The target is the tRNA(fMet)-specific endonuclease VapC from Thermaceae.

Target sequence: MKIVLDTNVLIAALLKKGKAYRLVVTFGLEKERFEIVTAIEQLNELKRVLREKFPGVLSPQEIGHFISLFRQAAILVRPTQGVKASPDPDDDIILAIAVASKADYLVSGDKNHLLQLKKINSTKIVSLSWLLKKIAPYGR

Starting nanobody (VHH), numbered sequentially along the chain: EVQLVESGGGLVQPGRSLTLSCAASGFTVSLYDMGWYRQAPGKQRELVAAILDGFTYYADSVKGRFTISRDNAKNSIYLQMNSLRPEDTALYYCAASYSGKAKGYWGQGTQVTVSS

Modelled complex:
């Protein structure tokens, strides 16, 4: 099962030990219940957001450690060029990763309007809460 | 067309309280990540508190003392600051950004000075 994790899910996982942390760190990185897919473009965006929007929240060492761990665990792809399926062009990169990898799921935040697209090609766009119930129906 | 206007700053004694307000126009606060930042003279700007998608965040230095809140009907956010300390002295900024994105909109700031 290949899963693309939207940048807002990765940020939430780094800021609080909640649902996003359980999905990304506990089930994705530690227990390896699914294959994570990413691209260099997403990793660069994540670094930029953490440094510019969340100054002082994570040390440079904490940011670098997570990026290194995530990159080592994930499958790196080159985003498919020309993907324009959202009215927001800032979504084009995450959608292009899903298309390029033929991911089973693209996971975004529970309130993210990207969920309204529902799918791109064969990739289902799902909420954080929905995927947690699918992979850990008994909380484990 | 987008505007963030902070108010409620002032000079207060240590241990007292203030409420900062940030009125937004040109966008809907419930659709954005909203935050309070502060910058003291000679220091870098830091995140104080934020309302994010699905949770709130507080810097360790303000946990238990400060509370961020949102009033969707007034298209505004607030920062309730209790038990103020001299190290809370700073220019406080309201900011908005799209979820998962770095840059957005900033207010002009409101000064908070905590001194005996």
């Amino acid at each position: 099962m290949k899963i693309v994790l939207d940048t807002n899910v990765l940020i939430a996982a780094l800021l609080k030990k909640g649902k996003a942390y359980r999905l990304v760190v506990t089930f994705g990185l530690e227990k390896e219940r699914f294959e994570i897919v990413t691209a260099i473009e997403q990793l660069n965006e994540l670094k930029r957001v953490l440094r510019e929007k969340f100054p002082g929240v994570l040390s440079p060492q904490e940011i670098g450690h997570f990026i290194s761990l995530f990159r080592q665990a994930a499958i790196l792809v080159r985003p498919t060029q020309g993907v324009k399926a959202s009215p927001d062009p800032d979504d084009d990169i995450i959608l292009a990763i899903a298309v390029a990898s033929k991911a089973d799921y693209l996971v975004s935040g529970d309130k993210n309007h990207l969920l309204q697209l529902k799918k791109i090609n064969s990739t289902k766009i799902v909420s954080l809460s929905w995927l947690l119930k699918k992979i850990a129906p008994y909380g484990r | 067309e987008v505007q963030l206007v902070e108010s409620g700053g002032g000079l207060v004694q240590p241990g007292r309280s203030l409420t900062l307000s940030c009125a937004a126009s040109g966008f809907t606060v419930s659709l954005y990540d909203m935050g309070w930042y502060r910058q003291a003279p000679g220091k870098q700007r830091e995140l104080v508190a934020a309302i994010l998608d699905g949770f709130t965040y507080y810097a360790d230095s303000v946990k238990g003392r400060f509370t961020i809140s949102r009033d969707n009907a007034k298209n505004s956010i607030y920062l309730q600051m209790n038990s103020l300390r001299p190290e809370d002295t700073a220019l406080y900024y309201c900011a908005a950004s799209y979820s998962g994105k770095a840059k957005g909109y900033w207010g002009q700031g409101t000064q908070v000075t905590v001194s005996s």

All structures and binding changes described here are computed predictions, not experimental observations.

## Variant 1: L52F

The mutation L52F, in the binder's CDR2, is predicted to improve binding over the starting design. Leucine touches only target F54, whereas phenylalanine also reaches N8, I11, A12 and L15 on a target helix. The larger ring probably fills this mostly hydrophobic patch better. The binder also shifts, so the gain may not be wholly local: its D33 acquires a hydrogen bond to target N8, while its F55 leaves target L15 and K16. L52F is carried forward.

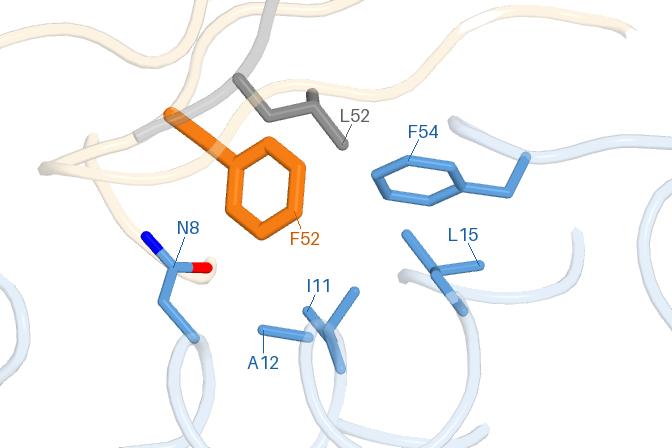
L52F beside target N8, I11, A12, L15 and F54, with the old side chain in gray, the new one in orange and target residues in blue. The close-ups each come from a single predicted structure, whose polar contacts are dashed; some don't hold up in repeat predictions, and the text doesn't count them.

## Variant 2: A102T

In CDR3, A102T comes out behind the best design so far in the prediction. Alanine lies against target R48, V49 and E52, and its backbone hydrogen bonds to target E45. Threonine adds a hydrogen bond to E52 but gives up both the V49 contact and the E45 bond. Its branched side chain may be too bulky to sit as closely against this helix, and alanine stays.

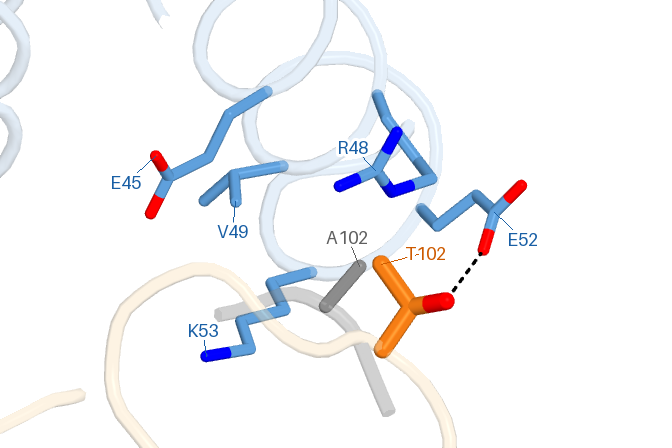
A102T with target E45, R48, V49, E52 and K53.

## Variant 3: D33H

The CDR1 mutation D33H is predicted to impair binding severely. Aspartate forms a salt bridge with target K53 and a hydrogen bond with target N8. With histidine, the binder cannot be placed reliably, so its contacts are unknown. A bulkier, largely neutral ring is plausibly a poor substitute for a carboxylate next to lysine. D33 is retained.

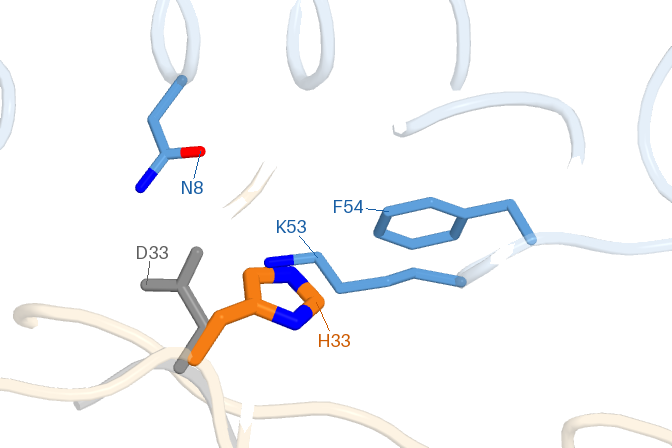
D33H overlaid on the earlier design's pose, near target N8, K53 and F54.

## Variant 4: G100H

Adding a side chain in CDR3 with G100H is computed to be unfavorable. The glycine backbone hydrogen bonds to target N8. Histidine instead rests against target T7, N8 and E45, and its backbone bonds to target D90. Elsewhere, binder Y98 loses contact with D90, and binder F55 with target A20 and G109. Making room for the ring seems to cost more than its contacts return, so glycine remains.

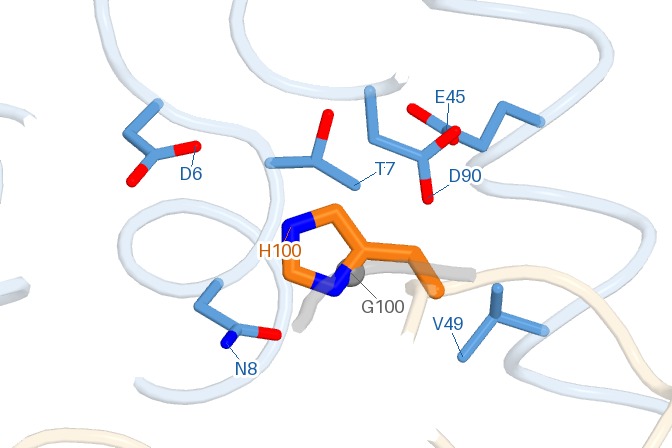
G100H among target D6, T7, N8, E45, V49 and D90.

## Variant 5: S99F

S99F, at the neighboring CDR3 position, is predicted to weaken binding greatly. Serine hydrogen bonds to target N8, and the phenylalanine variant yields no trustworthy arrangement of the complex. The mutation both removes a hydroxyl and introduces a large nonpolar ring, and either change could be responsible. The design keeps S99.

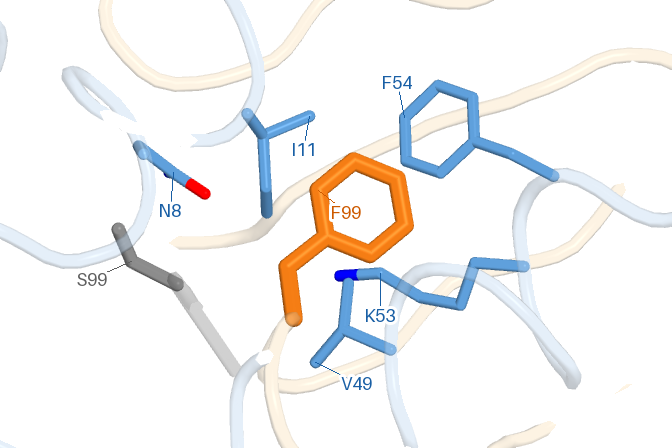
S99F superimposed on the earlier design's pose, with target N8, I11, V49, K53 and F54.

## Variant 6: G54D

With G54D in CDR2, the variant comes out ahead in the prediction. Glycine shares a main-chain hydrogen bond with target G109, whereas aspartate only grazes target G109 and K111. Binder F55 also loses its contacts with target A20 and G109. A negative charge near K111 might help, but the contacts do not explain the gain. The best design so far now carries L52F and G54D.

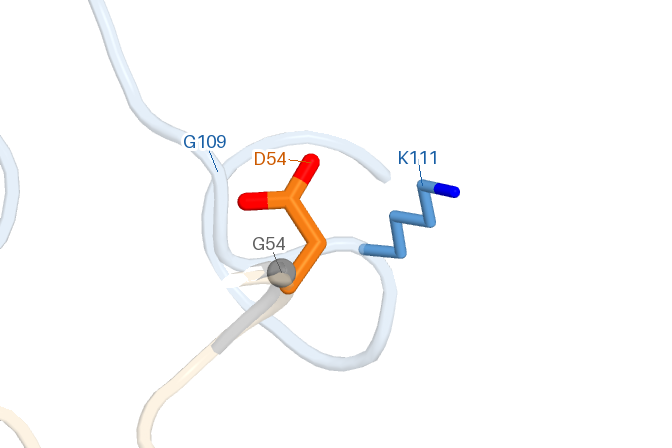
G54D next to target G109 and K111.

## Variant 7: F55T

The CDR2 mutation F55T is predicted to weaken binding. Phenylalanine spans target N8, V9, A12 and L128, while threonine scarcely reaches A12. Binder D53 also loses its hydrogen bond to N8. A new salt bridge between binder D54 and target K111 does not make up the difference, which suggests that covering this largely nonpolar surface matters more. F55 is kept.

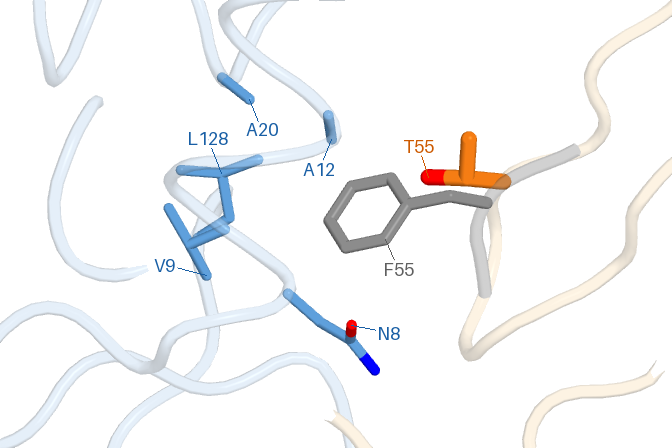
F55T with target N8, V9, A12, A20 and L128.

## Variant 8: S99G

Removing a CDR3 side chain with S99G is computed to be strongly unfavorable. Serine's hydroxyl is gone, and the modelled complex is too uncertain to show whether anything replaces the hydrogen bond to target N8. Since glycine and phenylalanine both fare badly here, crowding alone cannot be the explanation. The likelier common cause is the loss of a small polar partner for N8, and serine stays.

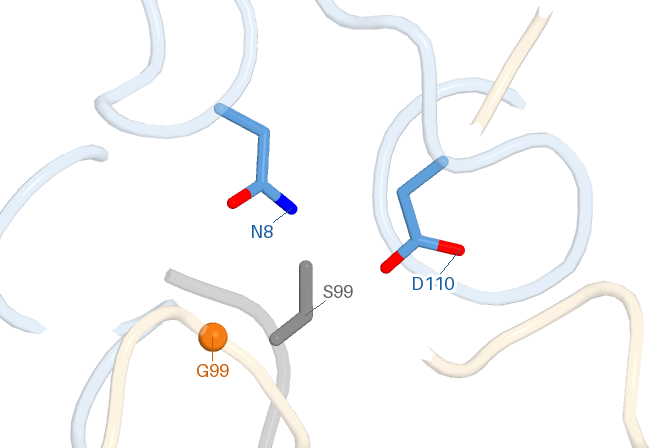
S99G near target N8 and D110.

## Variant 9: Y57V

Y57V, in CDR2, comes out far behind the best design so far in the prediction. The binder's tyrosine contacts target L15 and V57, but the shorter valine reaches only L15. The binder settles into a different position, in which its D33 and F52 both lose contact with target N8. Tyrosine may therefore help set the orientation of the whole interface, beyond its own packing. The mutation is not adopted.

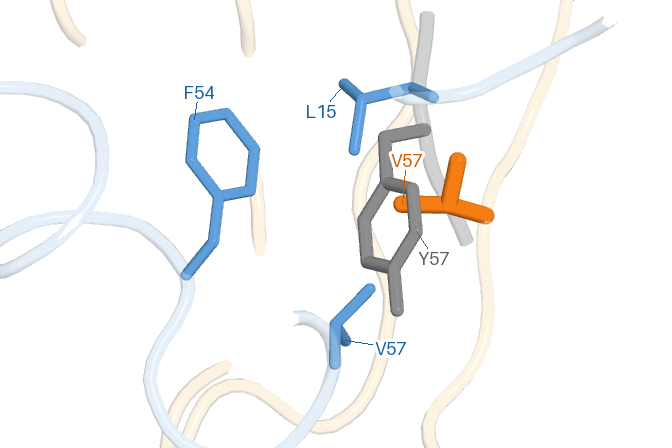
Binder Y57V beside target L15, F54 and V57.

## Variant 10: G104L

Near the end of CDR3, G104L is predicted to strengthen binding. Glycine makes no consistent contact with the target, whereas leucine lies against target K53, the salt-bridge partner of binder D33. Lysine has a hydrocarbon stem beneath its charged tip, and leucine probably helps bury it. Binder K101 also gains a salt bridge with target E45, although binder L31 loses contact with target H113. G104L joins L52F and G54D in the best design so far.

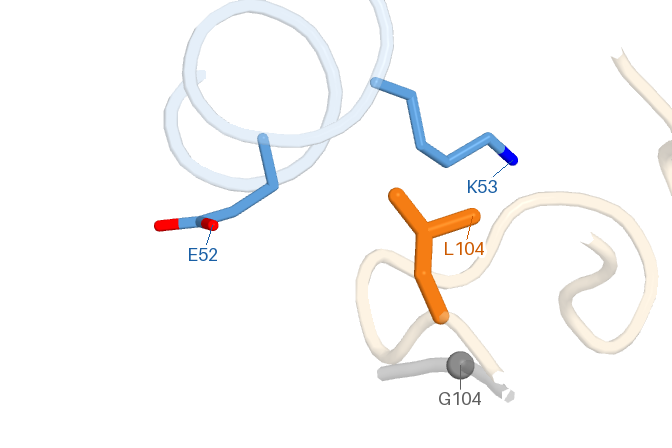
G104L with target E52 and K53.

## Variant 11: D33Q

The CDR1 mutation D33Q is computed to be highly unfavorable. Glutamine hydrogen bonds to both of aspartate's partners, target N8 and K53, but its neutral amide cannot form the salt bridge. Nearby, binder S30 and L31 lose their hold on target N112. Keeping the same partners is evidently not enough, and the lost charge, the added length or both may be at fault. Aspartate is retained.

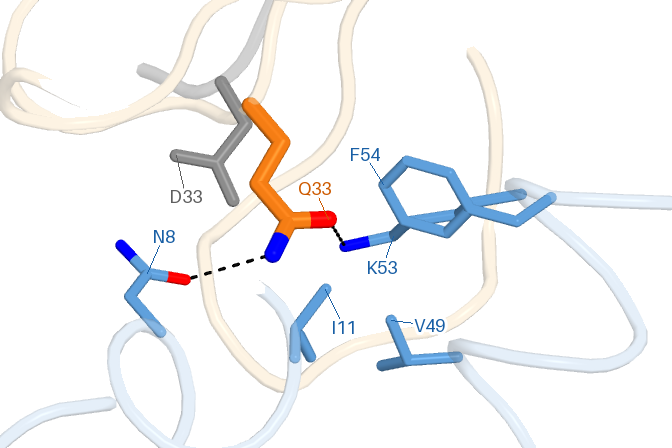
D33Q among target N8, I11, V49, K53 and F54.

## Variant 12: D33E

At the same position, D33E is predicted to impair binding sharply. Glutamate preserves the negative charge and adds just one methylene group, yet no dependable binding geometry emerges. Charge alone is thus insufficient. Taken together, histidine, glutamine and glutamate suggest that the site needs a carboxylate at aspartate's reach to engage target N8 and K53 well. D33 again stays.

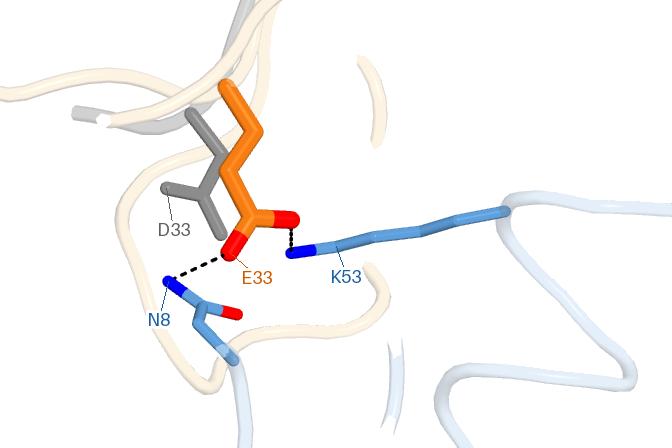
D33E with target N8 and K53.

## Variant 13: Y98K

In CDR3, Y98K is predicted to leave binding about the same. Tyrosine rests on target P87, D88 and D91, and lysine replaces that packing with a salt bridge to D88. This acidic patch appears to accept either a broad ring or a complementary charge. With no clear advantage to the exchange, the best design so far keeps tyrosine.

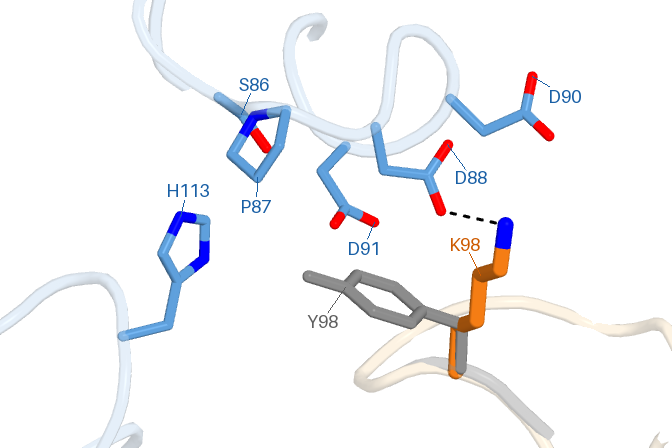
Y98K near target S86, P87, D88, D90, D91 and H113.

## Variant 14: F52W

Enlarging the CDR2 ring with F52W comes out roughly level in the prediction. Tryptophan covers the same target residues as phenylalanine (N8, I11, A12, L15 and F54) and adds a hydrogen bond to the N8 backbone. Binder D53, however, loses its own hydrogen bond to N8, so the changes may cancel. Either aromatic side chain seems to fill the patch adequately, and phenylalanine remains.

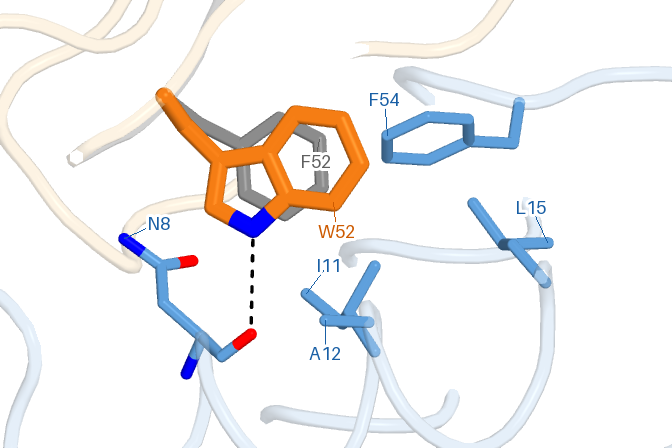
F52W against target N8, I11, A12, L15 and F54.

## Variant 15: Y57L

The CDR2 mutation Y57L is predicted to weaken binding by a large margin. Leucine touches target L15, F54 and V57, just as tyrosine does in the best design so far, so the local contacts do not explain the loss. As with valine, however, the binder shifts, and this time its S30 and L31 separate from target N112. Both results suggest that an aliphatic side chain cannot hold the orientation that tyrosine supports. Y57 is kept.

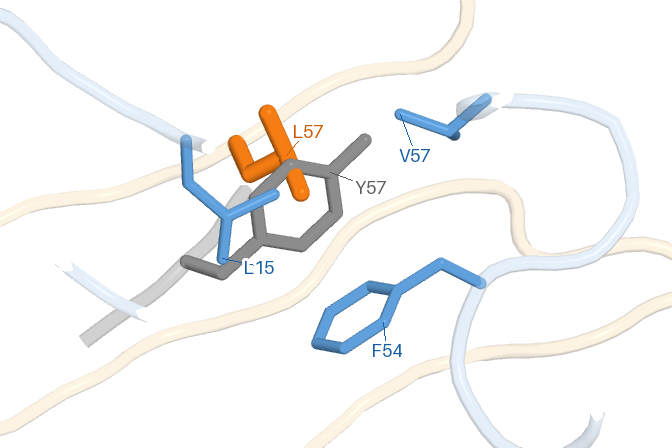
Binder Y57L beside target L15, F54 and V57.

## The final design

The best design overall combines L52F, G54D and G104L, and it is predicted to bind far better than the starting nanobody.

Final sequence: EVQLVESGGGLVQPGRSLTLSCAASGFTVSLYDMGWYRQAPGKQRELVAAIFDDFTYYADSVKGRFTISRDNAKNSIYLQMNSLRPEDTALYYCAASYSGKAKLYWGQGTQVTVSS

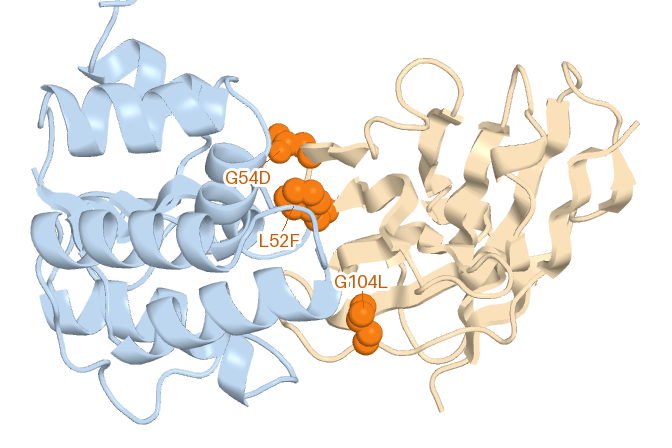
The final complex, with the target in pale blue, the binder in pale orange and the side chains of L52F, G54D and G104L as orange spheres.

## What this target wants from a binder

The predictions favor a precise polar center around target N8 and K53. Binder position 33 calls for aspartate, which engages both, and position 99 for serine, which hydrogen bonds to N8. Target K53 also receives hydrogen bonds from binder Y37 and S97, and leucine at binder position 104 adds favorable packing against it.

Beside this center, the predictions favor aromatic CDR2 side chains on the hydrophobic surface around target A12, L15 and F54: phenylalanine or tryptophan at 52, phenylalanine at 55 and tyrosine at 57. Aspartate is preferred to glycine at binder position 54, for reasons that remain unclear. In CDR3, the small residues G100 and A102 fare better than the larger ones tried, while position 98 accepts tyrosine or lysine.

The changes to avoid most, by these predictions, are replacing binder D33 even with a close relative, removing serine from position 99, and exchanging Y57 for a smaller aliphatic residue. An extra hydrogen bond or salt bridge is not expected to help when it comes at the cost of existing packing or of the bonds to target N8 and K53.